YgiN from Geodermatophilus is a small bacterial protein annotated as a quinol monooxygenase. The site considered here is a largely hydrophobic stretch of β-sheet, together with the short helix and loop that follow it.

Target sequence: MSLLVIHLCWTDAGPEELARLQRLLPPVRLLREGPCLHRRTWPSGSRVLGIEVWGDDDAARRHLDELPLDSVAAGLEAPTVVVLVFPEAYRSVLPIVVGTTGEDRDVLSPFAAASARR

The starting design was a minibinder of 91 residues: MIEIRKVEDRLEIRLKGSKEELIKLFEEGKDEGKSIEDAVKEEYDVDVKIEIYKEGDAYYLEIFLPFGAILIIIKREDKPDFEVFFLPPLQ

Computed backbone of the complex, before any changes:
């Protein structure tokens, strides 16, 4: 059993695309049950960033297979996807990943400083 | 231990082992990083760079991904938690 943290980046995404994306992929706040435990999307410059937490490999895989179609329905190209996989035993030592997303930490890291100058 | 796979159009980065083994990787694991870089290049023709280091009271695992994306995993010595940051690609 694994805990999957999915990082998403959609380019050329404005407020209208974000609104449509959030209707198709609604926020999920720390559910104890169900396959998707957490989802948050937010704007960052000309991009939309997303983070999801899933507790079911098969459900997450099906979601990832459908993600390009959901993106097109929102008016976006398919996102860049990076999946970080933890053993289930790590659940108790991972904080709520949303609270540690790169948005605030990007500003504080060397890479965030370089990115912010653009 | 860290395993990186390419599945269709996504990268999967799998952490394996106990929490103690992962912490030990942060402390001692430079050689594992190079082995993983080589394996990913050989199997998938994907260039990744892995840097593991300590700065102050924290250990850092940085994985430089294609198109400029960076995944950062931080373990602070006095906290049980792992912190995860994703710096997306610039376009």

All structures and outcomes described here come from a computer model, so they are plausible predictions that no experiment has checked.

In the starting complex, binder strand 2 paired with the target's sheet through backbone hydrogen bonds to target V81, V83 and V85. Each variant was made from the best design so far, the incumbent, and compared with it.

## Variant 1: L15I

L15I was predicted to impair binding severely. On binder strand 2, leucine had touched target L84, F86 and Y90 while its backbone paired with V85. With isoleucine, the binder could not be placed reliably. Branching closer to the backbone may fit this spot poorly, despite the similar hydrophobicity.

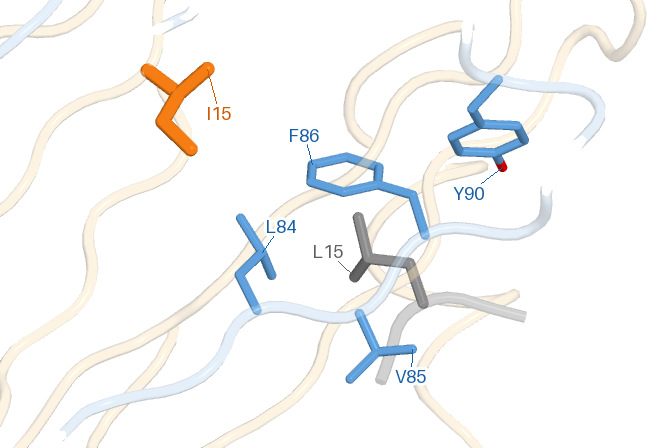
L15I overlaid on the earlier pose, with the old side chain in gray, the new one in orange, and target L84, V85, F86 and Y90 in blue. Dashes in these pictures mark polar contacts in a single prediction; the text counts only contacts that most of the models share.

## Variant 2: L87F

The L87F variant was expected to be a much weaker binder. The strand 6 leucine had rested against target F111, and the variant had no dependable binding position. An aromatic ring might seem a natural partner for F111, but leucine's shape may matter more.

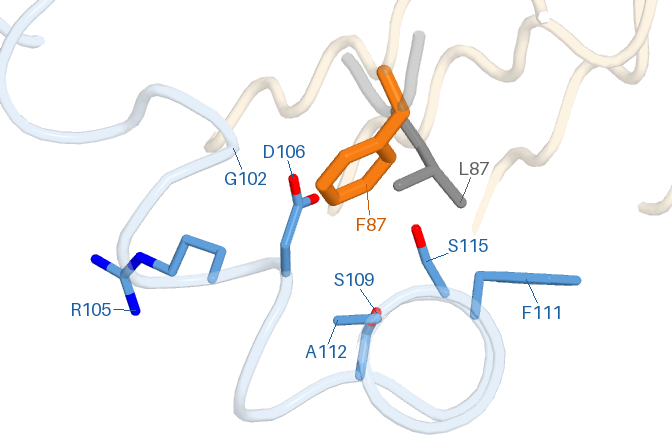
L87F overlaid on the earlier pose, near target S109, F111 and A112.

## Variant 3: F86S

F86S was predicted to weaken binding sharply. This strand 6 ring had lain against target H7 and V82, and without it the docking became uncertain. Serine is probably too small and polar to cover that surface.

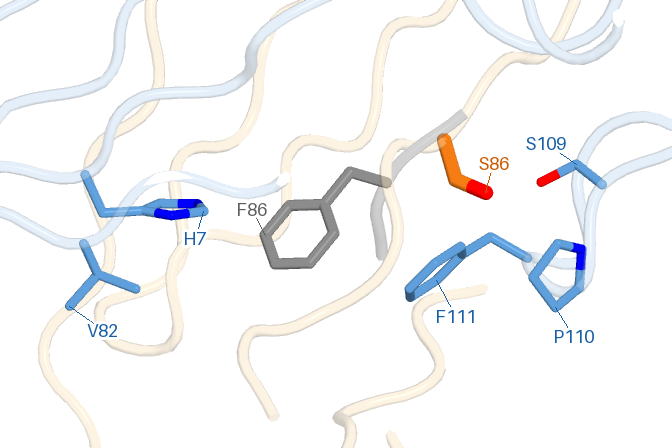
F86S with target H7, V82 and F111.

## Variant 4: R10P

R10P was expected to hurt badly. Although close to the like charge of target R61, the arginine had made contact with target L64 and V81. No convincing complex emerged with proline, which lacks a backbone NH and may distort strand 2 where it pairs with the target.

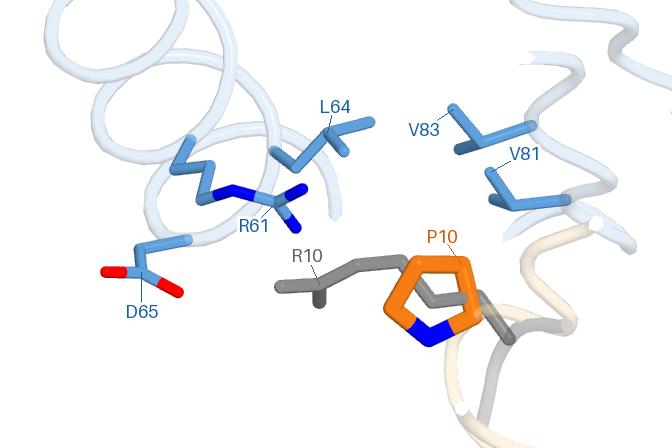
R10P beside target R61, L64 and V81.

## Variant 5: P80F

With P80F, the design was predicted to bind far more weakly. The loop proline had only grazed target V93. Phenylalanine reached target Y90, but the binder shifted, losing contacts with target L84 and P95 and a backbone hydrogen bond to V93. Proline's rigidity may have kept the loop in a useful shape.

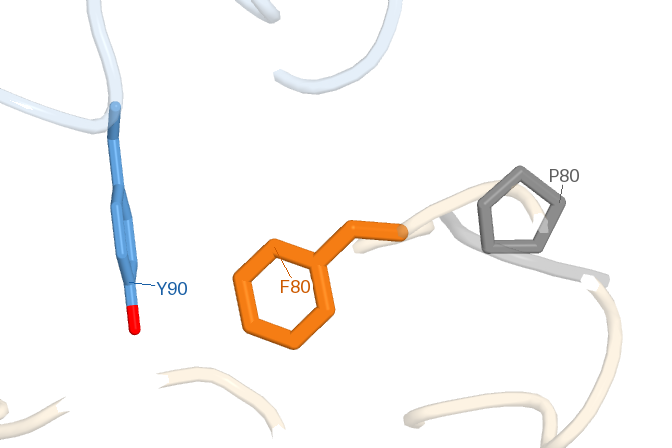
P80F near target Y90, with the old binder overlaid on the new pose.

## Variant 6: F64M

F64M was predicted to impair binding greatly. Neither side chain at this strand 4 position made lasting contact with the target, yet the binder moved and its F82 lost a backbone hydrogen bond to target V93. The cause may be altered packing within the binder.

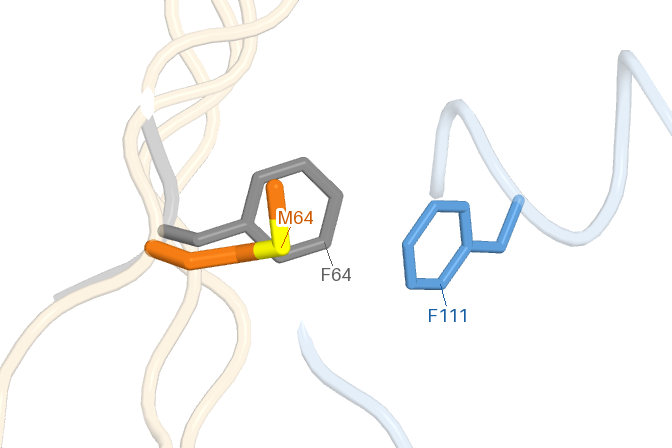
F64M with target F111.

## Variant 7: E12R

E12R was expected to yield a far weaker binder. The strand 2 glutamate had leaned on target V83, and the arginine variant could not be docked with confidence. Reversing the charge may have caused repulsion from target R61, already close to binder R10.

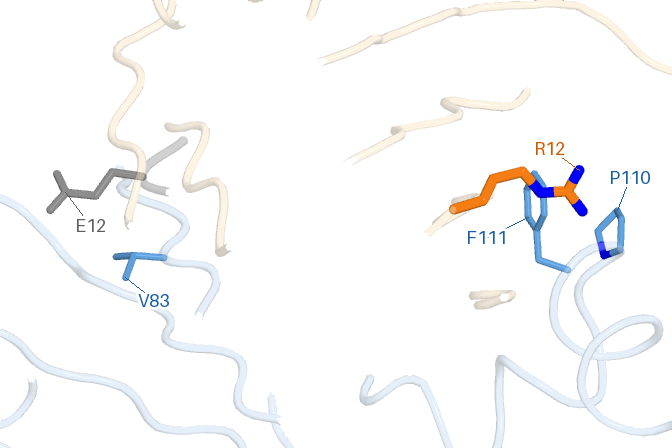
E12R overlaid on the earlier pose, with target V83, P110 and F111.

## Variant 8: P88H

P88H was predicted to improve binding, and this variant became the incumbent. On strand 6, proline had touched target C9 and L49. Histidine kept those contacts and added both packing and hydrogen bonds with target H7 and R47. Its polar ring seems well suited to a patch that mixes greasy and polar groups.

Elsewhere, binder F85 gained contact with target V98, and binder F86 with target I51. Backbone hydrogen bonds from binder G17 to target Y90 and from binder F82 to target V93 were lost, as was a contact with target P95.

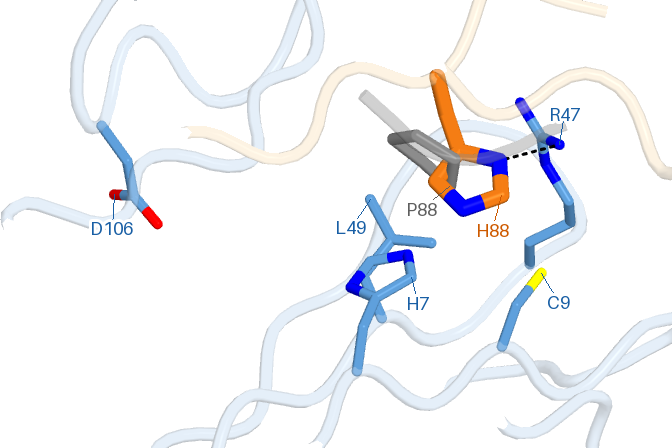
P88H among target H7, C9, R47 and L49.

## Variant 9: E83Y

Added to the P88H incumbent, E83Y was expected to hurt substantially. The strand 6 glutamate had sat against target I96, and tyrosine left the binder's placement in doubt. The ring may be too bulky, although the contacts do not establish that.

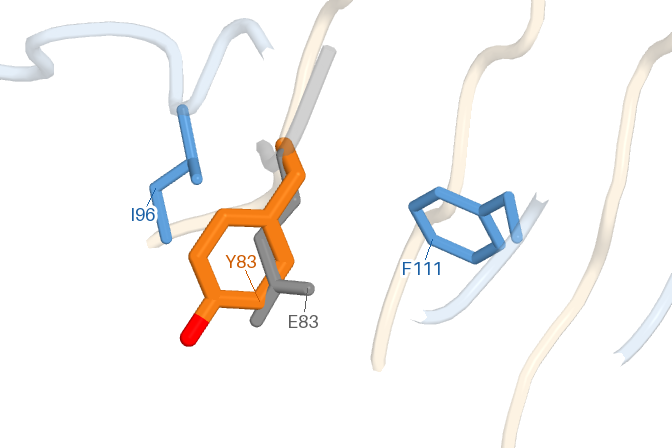
E83Y overlaid on the earlier pose, with target I96 and F111.

## Variant 10: P80K

The P80K variant was predicted to bind much more weakly. Lysine gave up proline's faint contact with target V93, and the binder shifted so that its L15 and I73 left target L84. Two very different replacements had now disturbed the pose, suggesting that proline helps shape this loop.

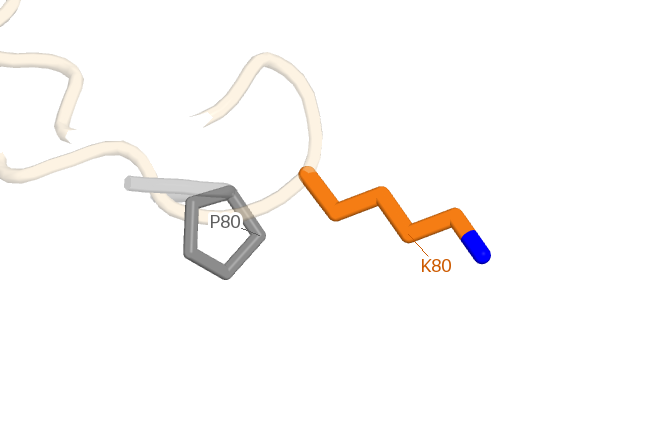
P80K with the old binder overlaid on the new pose and no target residue close enough to draw.

## Variant 11: L87S

L87S was predicted to weaken binding greatly. In this incumbent, the strand 6 leucine had no persistent target contact, so the contacts do not explain why serine left no reliable complex. Together with L87F, the result hints that leucine supports the local structure.

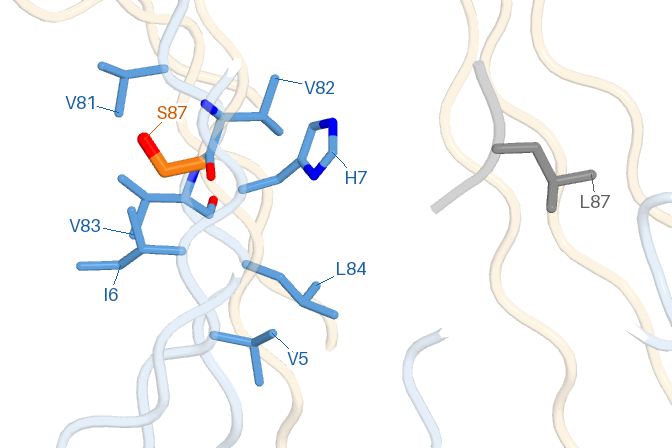
L87S overlaid on the earlier pose, with target V5, H7, V82 and L84.

## Variant 12: L15E

L15E was expected to make a much weaker binder. Leucine had nestled against target L84 and F86 and paired with the V85 backbone, whereas glutamate gave no trustworthy arrangement. Burying a charge there is probably costly, and L15I suggests that shape counts too.

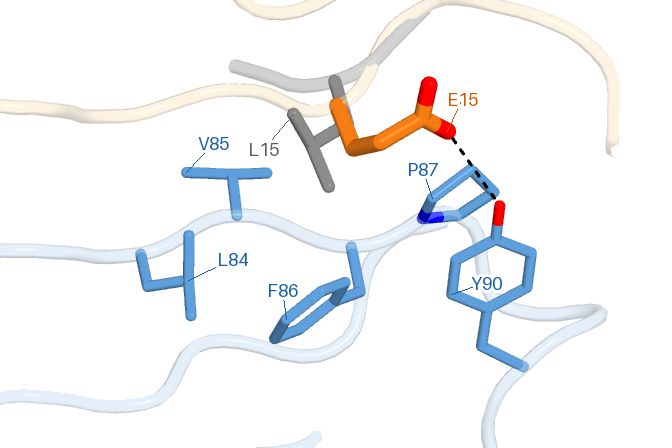
L15E beside target L84, V85, F86 and Y90.

## Variant 13: Y60F

Y60F was predicted to leave binding about the same and was not kept. Neither ring at this strand 4 position steadily engaged the target, so the hydroxyl appears dispensable. Elsewhere, binder E83 lost contact with target I96, and target R61 lost both its salt bridge to binder E12 and its unfavorable proximity to binder R14, changes that may partly cancel.

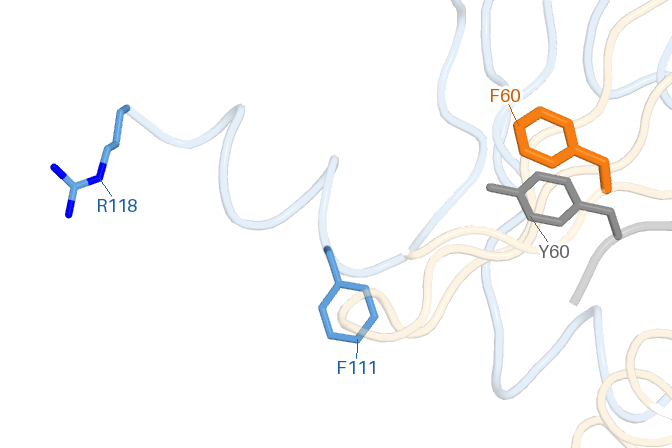
Y60F with target F111 and R118.

## Variant 14: E12L

E12L was predicted to impair binding heavily. In the incumbent, this strand 2 glutamate formed a salt bridge with target R61, and with leucine the docking was unresolved. Both replacements tried here removed a negative charge that may offset binder R10 and R14. That balance could matter more than the bridge itself, which Y60F lost without apparent cost.

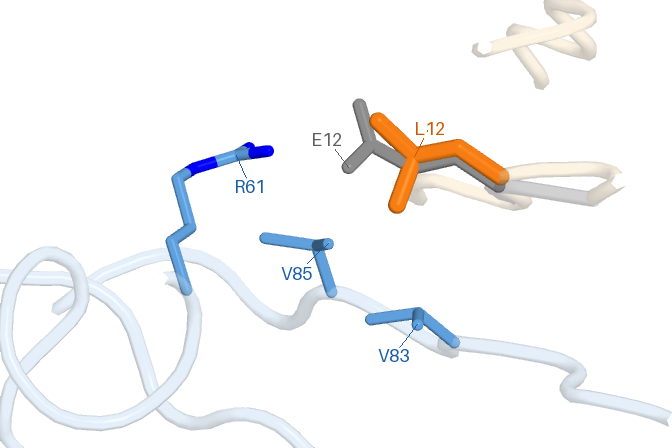
E12L overlaid on the earlier pose, with target R61, V83 and V85.

## Variant 15: L71K

L71K was expected to hurt severely. The strand 5 leucine had met target L84, and the lysine variant found no credible binding position. A charged group is probably unwelcome in this hydrophobic cluster.

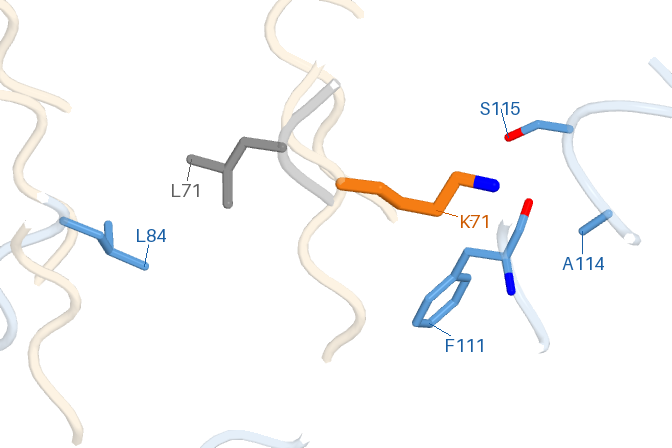
L71K overlaid on the earlier pose, with target L84 and F111.

## Variant 16: D81M

With D81M, the design was predicted to bind far more weakly. The loop aspartate had contacted target V93, while methionine left the complex poorly defined. The loop may need a short polar residue, even beside a hydrophobic part of the target.

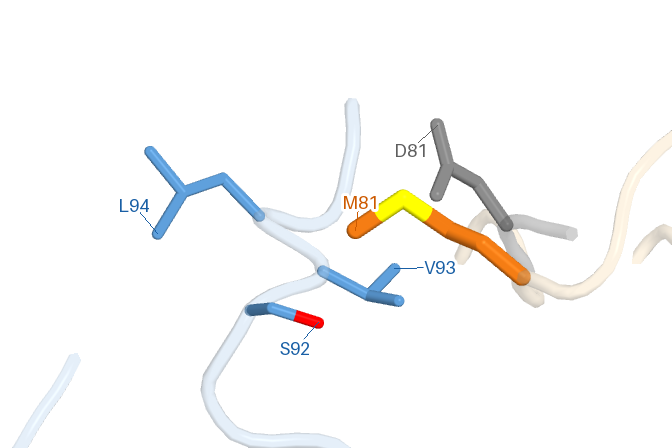
D81M overlaid on the earlier pose, near target S92, V93 and L94.

## Variant 17: K19P

K19P was predicted to strengthen binding and joined P88H in the incumbent. At the start of binder helix 1, lysine had touched target Y90 and made a backbone hydrogen bond to it. Proline lost that bond but fitted against target A89, Y90 and V93. It often suits a helix's first turn, and its compact ring plausibly complements this nonpolar patch.

Binder L15 also gained contact with target Y90, and binder F82 with target V93. Contacts with target I51 and I96 dropped away, along with the hydrogen bond from binder H88 to target H7.

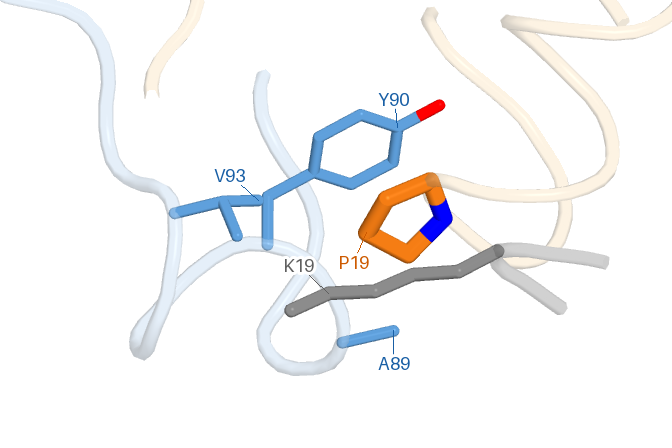
K19P beside target A89, Y90 and V93.

## Variant 18: P19G

P19G was expected to give a much weaker binder than the new incumbent. Where proline had covered target A89, Y90 and V93, glycine merely brushed Y90. Binder F82 lost its packing against target V93, and binder H88 against target R47, though binder V84 reached target I96. Lost surface and a more flexible helix start could both contribute.

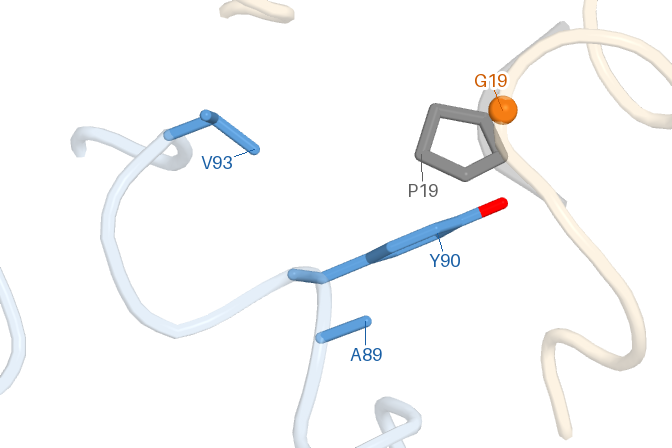
P19G with target A89, Y90 and V93.

## Variant 19: D81T

D81T was predicted to make little difference to binding, and the incumbent stayed. The loop aspartate had only skimmed target S92, V93 and L94, and threonine sat just as lightly on P95. Elsewhere, contact with target L84 passed from binder L71 to I72, a backbone hydrogen bond to target Y90 appeared, and binder F86 left target V82. Set beside D81M, this fits a preference for short polar side chains.

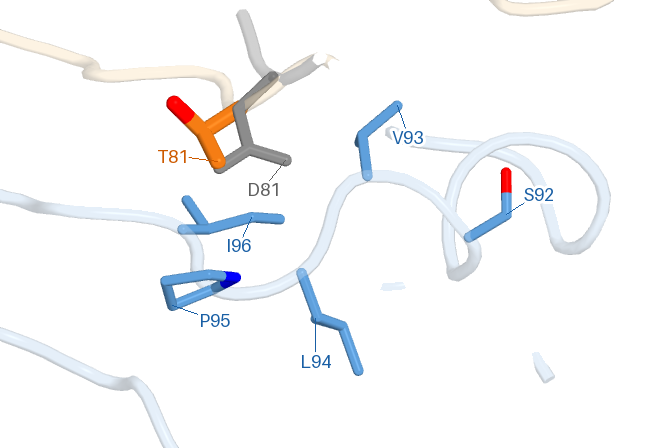
D81T near target S92, V93, L94 and P95.

## What this target wants from a binder

The best design overall carried K19P+P88H and was predicted to bind far more tightly than the start, with a confidently modelled interface.

Final sequence: MIEIRKVEDRLEIRLKGSPEELIKLFEEGKDEGKSIEDAVKEEYDVDVKIEIYKEGDAYYLEIFLPFGAILIIIKREDKPDFEVFFLHPLQ

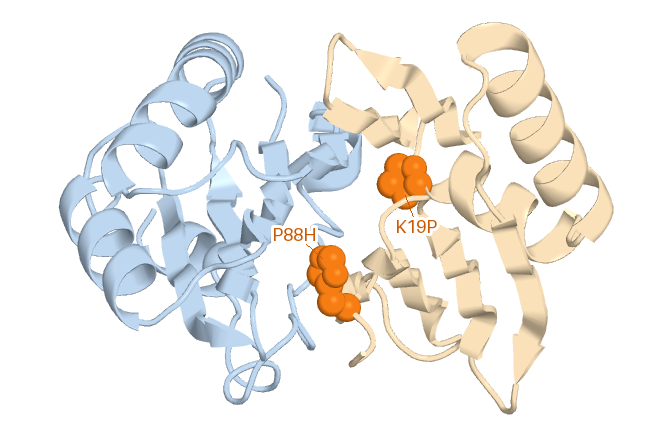
The final complex, with the target in pale blue, the binder in pale orange, and the side chains introduced by K19P+P88H as orange spheres.

The predictions favor a binder that extends the target's sheet, with the backbones of binder L11, I13 and L15 pairing along target V81, V83 and V85. Around that pairing they favor well-fitted hydrophobic side chains: leucine at binder position 15 against target F86 and Y90, leucine at 71 against target L84, and phenylalanine at 86 over target V5, H7, V82 and L84.

At the edges, the preferred binder residues are proline at 19, against target A89, Y90 and V93, and histidine at 88, which contacts target H7, C9 and L49 and hydrogen-bonds to R47. Binder position 12 did best with a negative charge facing target R61.

The predictions argue against charges or small polar residues in the hydrophobic center, proline in the pairing strand, glycine at binder position 19 and tyrosine at 83. They also favor keeping binder F64, P80 and L87, and a short polar residue at 81. These positions made little or no contact in the final complex, yet each had a mutation that was predicted to weaken binding sharply.